A lone glutamate sits on a strand of the target, a sugar phosphate isomerase/epimerase from Megasphaera, beside a largely hydrophobic stretch of helix. That was the site for the 87-residue minibinder described here. All structures were models, and computation rather than experiment decided whether a mutation helped binding, hurt it or left it alone.

Target sequence: MKRLFLSSKLMWSAPLQDMAQVVQDNQLAGIEVWAQHFFYHQYDKAAYREYASKFQIETFVHSCSWDLNLASLNEEIRQASVQEFVASLRLAKELGAAEVTVHPGHMTMPFHRSWFLLKTGTLAWYSSLLPCGLI

Starting binder sequence: DEEIEIDIEIKIYLKNYDQDFEKIVEIVLEITKELYPLAELAIERAEDSEEEVEKSMKLGKYGVRIFVRKKREDGKIRITADAELFV

A model of the two together, with the target as the first chain:
């Protein structure tokens, strides 16, 4: 039998208790917590941990991805994207998540093999490496 | 029918909650950079049937497994590049 998780974004307006109830009522393995969902409602991390412990809810975290792009050529968007990814990793630690899923971003230009000769994707990745001191 | 769609997803397995999240970001970006040559290879075989390519490597002390899959769906070529990062 496959282990199924509730994607928290599917219950956007619900309090934590209601999501925990859905997990119990449907015998799900746990919750994939969408970090942007958690942050938007400012859910209580200690309350989450209490529900997860009491009801044996496994936790995964899906990193913030909406409106973000780690590969952005726009430096302000890239910096915000890195900060939100770090915040998502920190949330995962605080919730005791076993896994974090991240979509690092889209190439700003359409992917095409001729662009490897122009290294367009490399430029985007070099911009994403600037915070670590790479050019 | 040459429209190409590329999806990149990285799953990070957290066995150790060390505090160096900036290093994890750096590694995620390096994994993403490694995916370009593999995606190019998959595109070059666009006329072939569905294929999956797996690559294992290490970035410093971190093990990485990469899966690149090509599928033809709805008149498009969809390339999915997934990675597993073990922290």

The binder's first strand paired with target residues Ala98 to His103, which include that glutamate, Glu99. Its first helix lay against the target helix carrying Phe85 and Leu89. Each design was compared with the parent sequence, meaning the best one up to that point. All mutations below are in the binder.

Leu14Ile was predicted to be beneficial. Both residues made a backbone hydrogen bond to target Ala98, but the isoleucine gave up packing on Val100, and the pose shifted to bring binder Tyr36 against target Ala71. Beta-branched residues suit strands, so Ile14 may have steadied the pairing. It entered the parent sequence.

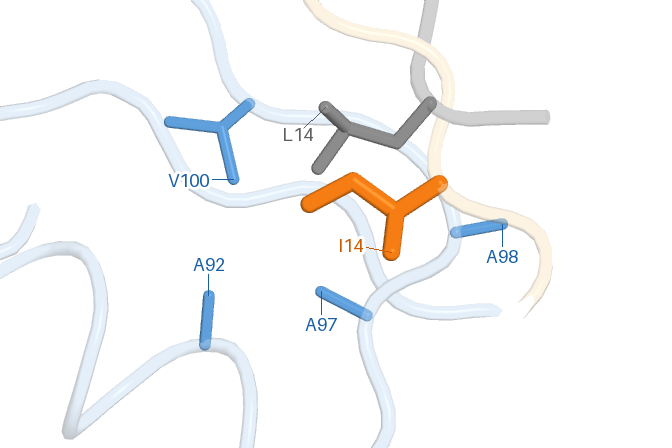
Leu14Ile near target Ala98 and Val100, with the old side chain in gray, the new one in orange and target residues in blue. Here and below, any dashes link polar atoms that lie close in one sampled model; some don't hold up in repeat predictions, and the text doesn't count them.

Leu29Ile, in the first helix, was predicted to be neutral and was not kept. The leucine had only grazed target Leu70 and the isoleucine found no consistent partner, so there was probably little to lose.

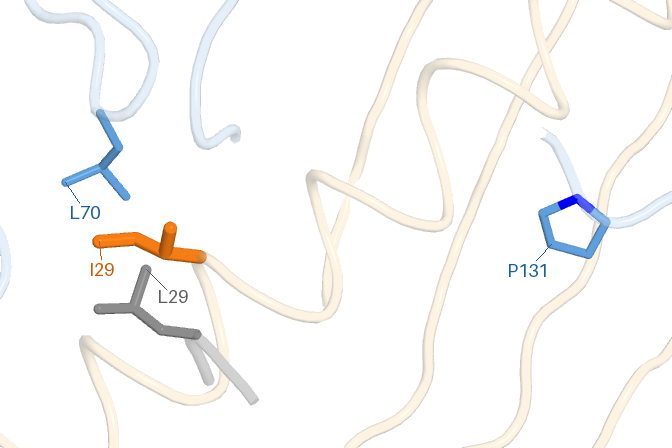
Leu29Ile with target Leu70 and Pro131.

For Ile12Thr+Leu29Phe, the prediction was deleterious. Binder Ile12 had packed on target Phe85 and Val100 and hydrogen bonded to the Val100 backbone. In a different pose, Thr12 paired with Val102 instead, while Phe29 made no lasting contact. Losing a hydrophobic anchor on the strand is a plausible cause, though the mutations were not separated.

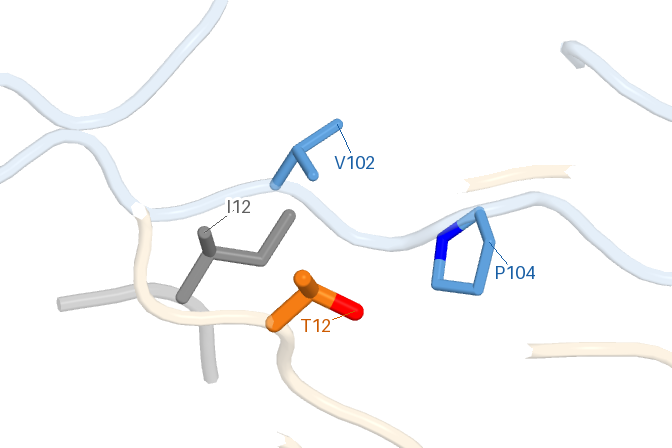
Ile12Thr with target Val102 and Pro104, the old binder overlaid on the new pose.

Ile12Tyr was also predicted to be deleterious. The tyrosine left Phe85 and Val100 for target Val102 and Pro104, and binder Ile8 lost its backbone hydrogen bond to His103. The strand had slid out of register, suggesting that the space by Phe85 suits an aliphatic side chain better than a large ring with a polar tip.

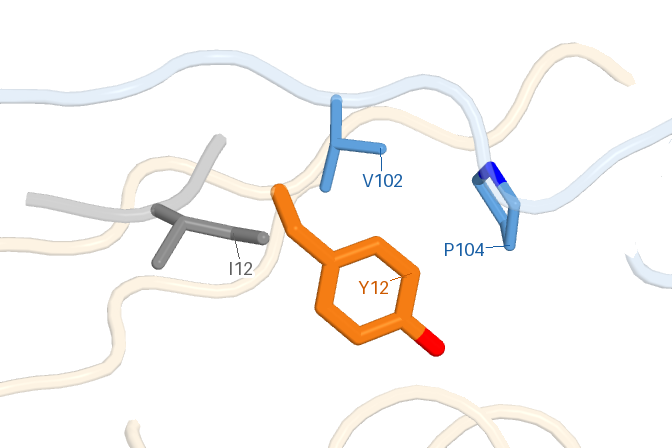
Ile12Tyr with target Val102 and Pro104, the old binder superposed on the new pose.

Glu40Gln came out neutral in the prediction. This helix position went from no regular contact to brushing target Phe111 and Ser114, so its charge seemed to matter little. The parent sequence stayed as it was.

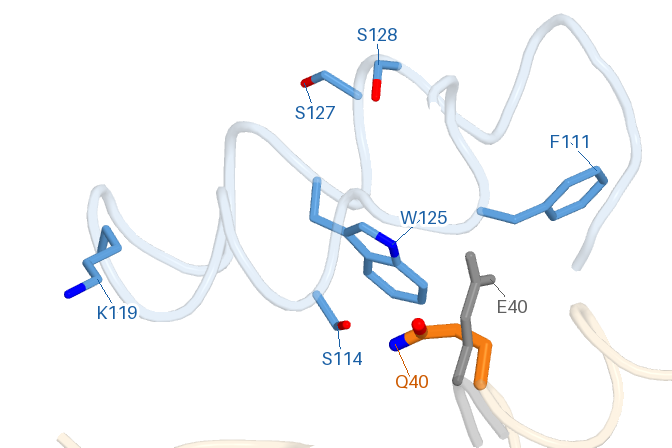
Glu40Gln with target residues including Phe111 and Ser114.

Ile12Thr+Phe21Leu was predicted to be strongly deleterious. In the parent sequence, binder Phe21 had spread across target Val86, Leu89, Arg90 and Lys93, while Ile12 held Phe85 and Val100. The mutant could not be placed reliably, so its contacts are unknown. Shrinking both hydrophobic anchors at once may have left too little to fix the orientation.

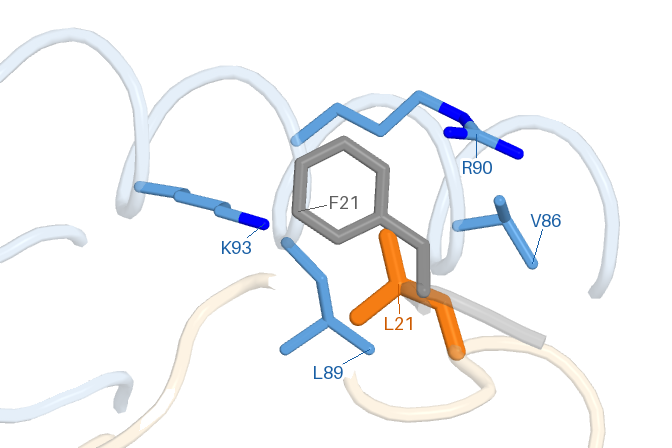
Phe21Leu with target Val86, Leu89, Arg90 and Lys93.

The predicted effect of Leu29Phe+Tyr36Ile was neutral. As the pose moved, Phe29 reached target Leu129, and position 36 traded Ala71 and Phe116 for Trp125 and Tyr126. One set of hydrophobic contacts apparently substituted for another, and neither mutation was kept. That Phe29 was tolerated here points toward Thr12 as the problem in their earlier pairing.

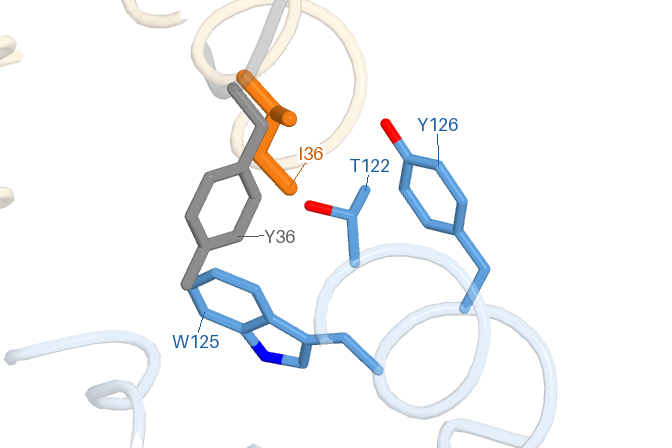
Ile36 of Tyr36Ile with target Thr122, Trp125 and Tyr126, the old binder laid over the new pose.

Ile4Asn+Tyr36Thr was predicted to be deleterious. Ile4, early in the first strand, had only skimmed target Arg113, and Tyr36 had packed on Ala71 and Phe116. Neither small polar replacement held a contact. The strand also slipped, with binder Ile12 pairing to target Val102 and Ile8 leaving His103, but either mutation could have caused that.

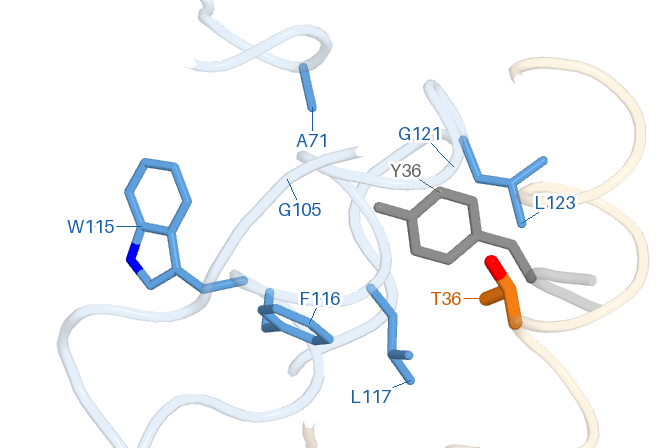
Tyr36Thr with target residues including Ala71 and Phe116.

Ile6Leu+Val25Leu gave a neutral prediction and was set aside. Strand position 6 had no consistent partner before or after, and helix position 25 packed on target Val82 and Phe85 either way. That patch seemed to accept either aliphatic residue.

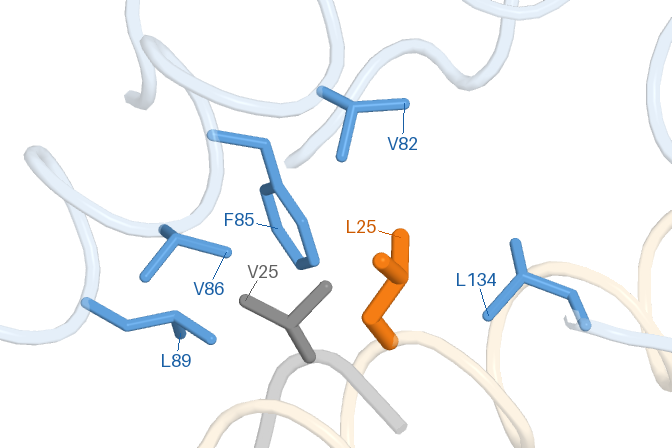
Val25Leu with target residues including Val82 and Phe85.

Tyr13Lys was predicted to be beneficial. The tyrosine had simply rested on target Glu99, whereas the lysine kept that packing and added a salt bridge. Binder Lys11, on the same face of the strand, already paired with this carboxylate, so better charge complementarity is the likely explanation. Lys13 joined Ile14 in the parent sequence, and in the shifted pose binder Tyr36 left target Ala71.

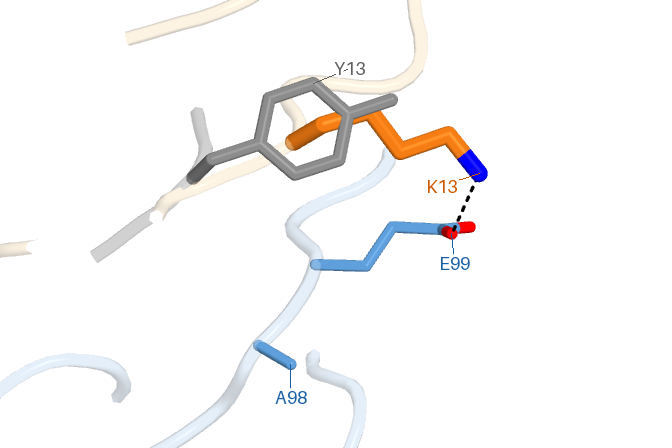
Tyr13Lys with target Ala98 and Glu99.

Removing a hydroxyl with Tyr36Phe was predicted to be neutral. The ring moved from target Leu123, its partner in the updated parent sequence, to Trp125. The hydroxyl appeared dispensable, but with nothing gained the tyrosine stayed.

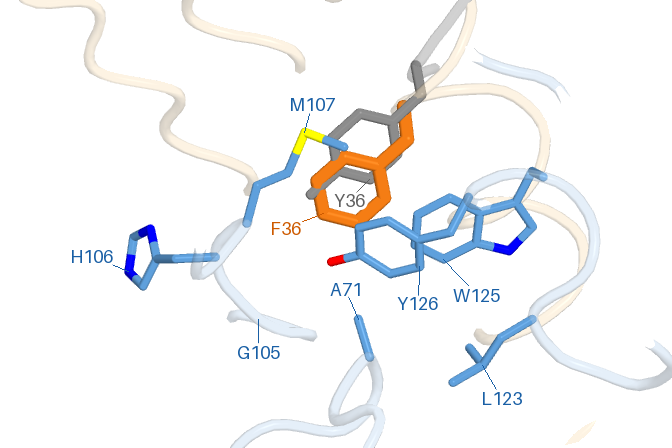
Tyr36Phe with target residues including Leu123 and Trp125.

Ile14His was strongly deleterious by prediction. The histidine lost the backbone hydrogen bond to target Ala98 and only grazed Ala97 and Ala98. The damage spread to its neighbors: binder Lys13 lost its salt bridge to Glu99, and Tyr17 lost its hydrogen bonds to the backbone of Ala92 and Ala97. A polar ring probably fits poorly in this small, nonpolar corner, loosening the end of the strand.

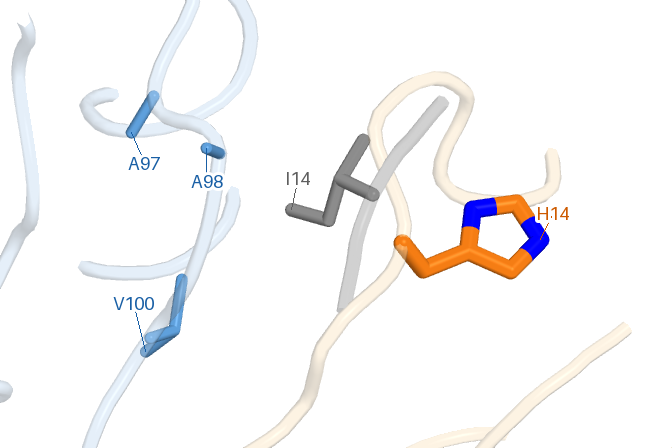
Ile14His with target Ala97, Ala98 and Val100.

Lys11Tyr+Ile14Phe was likewise predicted to be strongly deleterious. Position 11 gave up its salt bridge to target Glu99 and lay on Thr101 and His103, while Phe14 paired with Val100 rather than Ala98. The strand had moved by two residues, costing binder Ile8 and Ile10 their hydrogen bonds to His103 and Val102. The lost charge, the bulkier residue at 14 or both could be responsible.

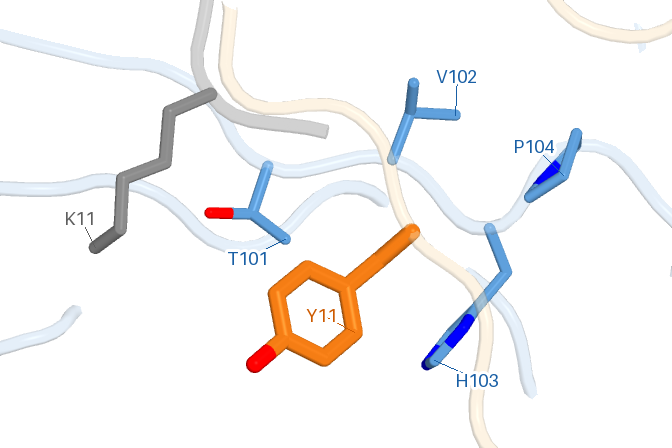
Lys11Tyr with target Thr101 and His103, the old binder overlaid on the new pose.

With Glu22Leu, the predicted effect was neutral. The glutamate, on the first helix, had no regular partner, and the leucine made only glancing contact with target Val82 and Val86. That was seemingly too little burial to matter, and the mutation was dropped.

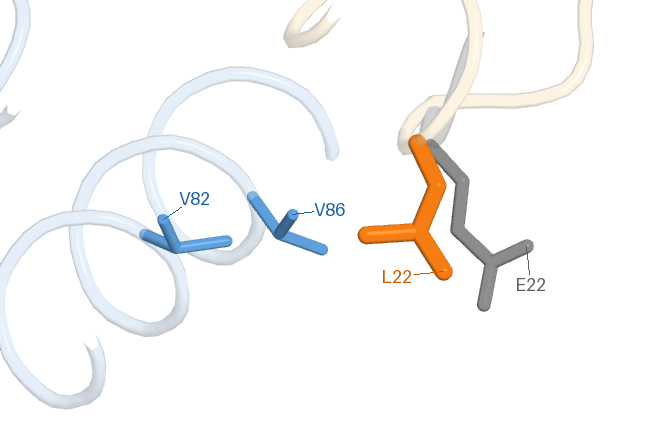
Glu22Leu with target Val82 and Val86, the old binder superposed on the new pose.

Phe21Glu+Tyr36Asn was predicted to be strongly deleterious. In a different pose, Glu21 formed a salt bridge with target Arg90 and still touched Val86, but lost Leu89 and Lys93. Asn36 left Leu123 and just reached Met107. The new ion pair evidently did not make up for removing two aromatic rings, although the cost of each is unknown.

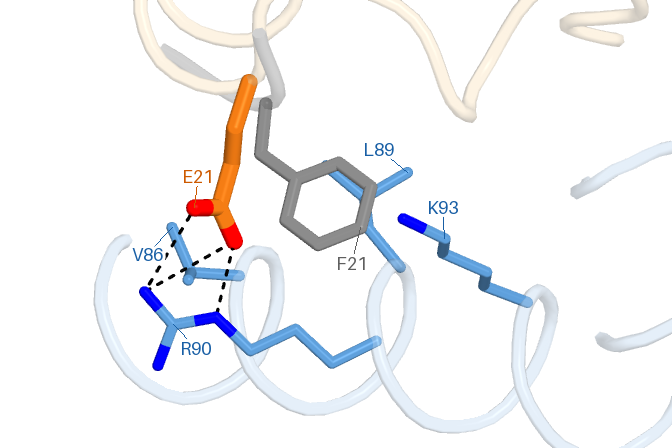
Phe21Glu with target Val86, Leu89, Arg90 and Lys93.

Glu22Ile proved deleterious in the prediction. Where the glutamate had made no steady contact, the isoleucine brushed target Val86 in a shifted pose, which does not explain the loss. Since leucine was tolerated here, the lower helix propensity of a beta-branched residue may have been the cause.

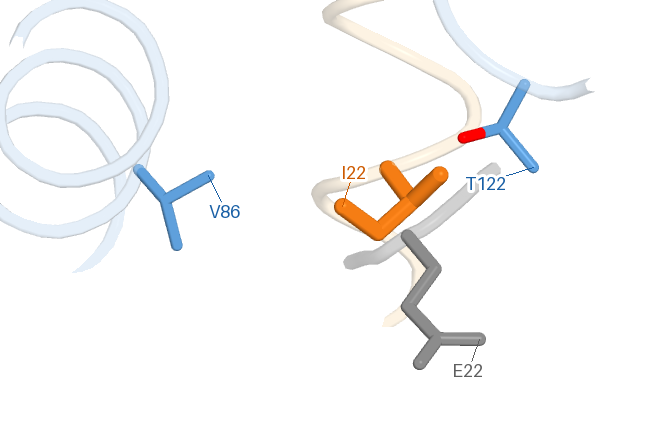
Glu22Ile with target Val86 and Thr122, the old binder laid over the new pose.

Glu40Ala was predicted to be neutral. Unlike the glutamate, the alanine packed on target Phe116, as did binder Ile43, and Tyr36 gained a hydrogen bond to the Met107 backbone. These additions brought no evident advantage, so Glu40 stayed.

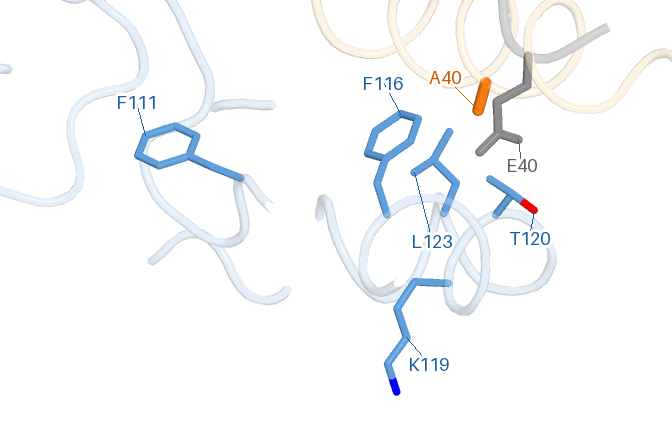
Glu40Ala with target residues including Phe111 and Phe116.

The prediction for Glu22Gln+Tyr36Lys was beneficial. Gln22 came into light contact with target Val82 and Val86, and position 36 moved from Leu123 to Tyr126, where a lysine's long chain can lie along the ring. The pose also shifted so that binder Asp1 packed on target His112 and hydrogen bonded to Ser114. This extension of the interface may explain the gain, which cannot be assigned to either mutation alone. Both entered the parent sequence.

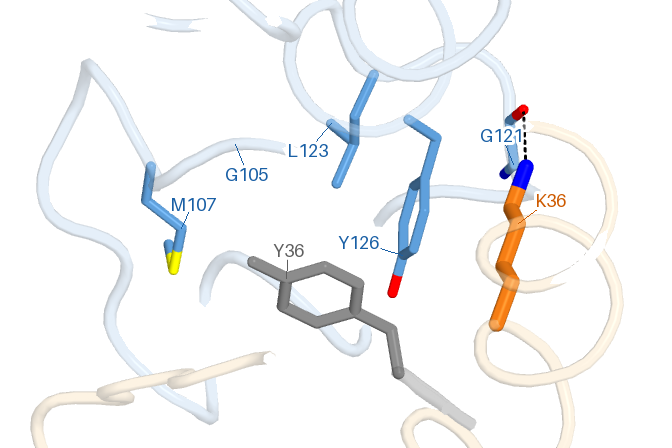
Tyr36Lys with target residues including Leu123 and Tyr126.

Leu29Gln+Lys36Phe was predicted to be deleterious. Leu29 had by now settled on target Pro131, and the glutamine lost this contact, only skimming Arg78. Phe36 packed on Met107 instead of Tyr126, and binder Asp1 let go of His112 and Ser114. Either mutation may have undone the extended interface, and neither was kept.

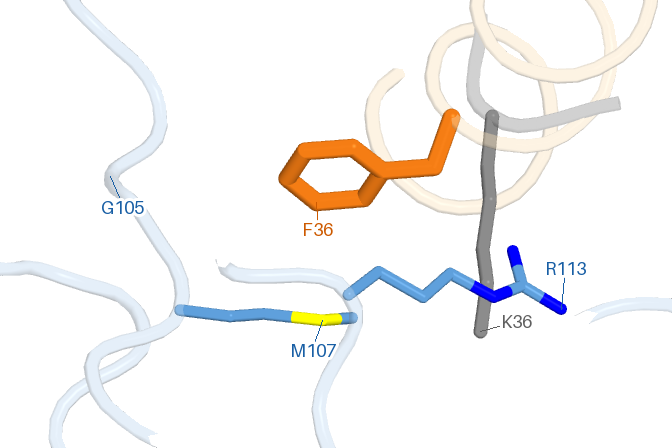
Lys36Phe with target Gly105, Met107 and Arg113, the old binder overlaid on the new pose.

The best design was therefore Tyr13Lys+Leu14Ile+Glu22Gln+Tyr36Lys. It was predicted to be far better than the starting binder, and its interface was modelled with confidence.

Final binder sequence: DEEIEIDIEIKIKIKNYDQDFQKIVEIVLEITKELKPLAELAIERAEDSEEEVEKSMKLGKYGVRIFVRKKREDGKIRITADAELFV

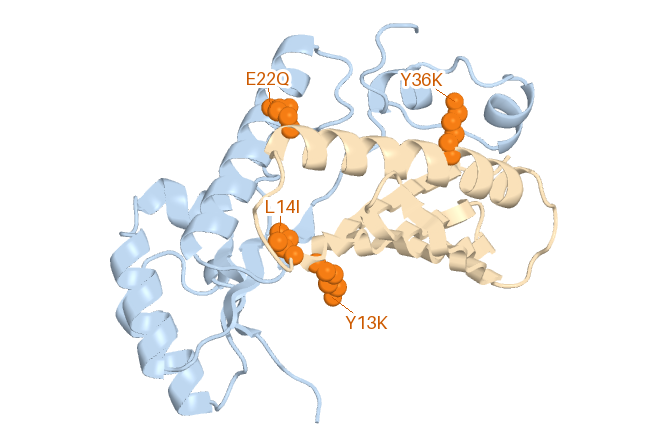
The whole final complex, with the target in pale blue, the binder in pale orange and the side chains that differ from the start as orange spheres.

Against this target, the predictions favored a binder strand held in register, with backbone hydrogen bonds from positions 8, 10, 12 and 14 to target His103, Val102, Val100 and Ala98. They favored isoleucine at 12 and 14, both of which packed on Val100 in the final model, and lysines at 11 and 13 facing Glu99. Binder Tyr17 secured the end of the strand against target Ala92 and Ala97.

On the helix, the preferred arrangement kept Phe21 over target Val86 and Leu89, with an aliphatic residue at 25 against Phe85. Gln22 and Lys36 were favored as a pair, in a pose that put Leu29 on target Pro131 and the binder's N-terminus along Phe111 to Ser114. Position 40 was tolerant of the changes tried.

The predictions disfavored tyrosine at 12, histidine at 14 and isoleucine at 22. Threonine at 12, phenylalanine at 14, replacements of Lys11 or Phe21, and small polar residues at 36 also appeared only in designs that fared worse, though always alongside another mutation. New contacts were never enough when the strand slid out of register to make them.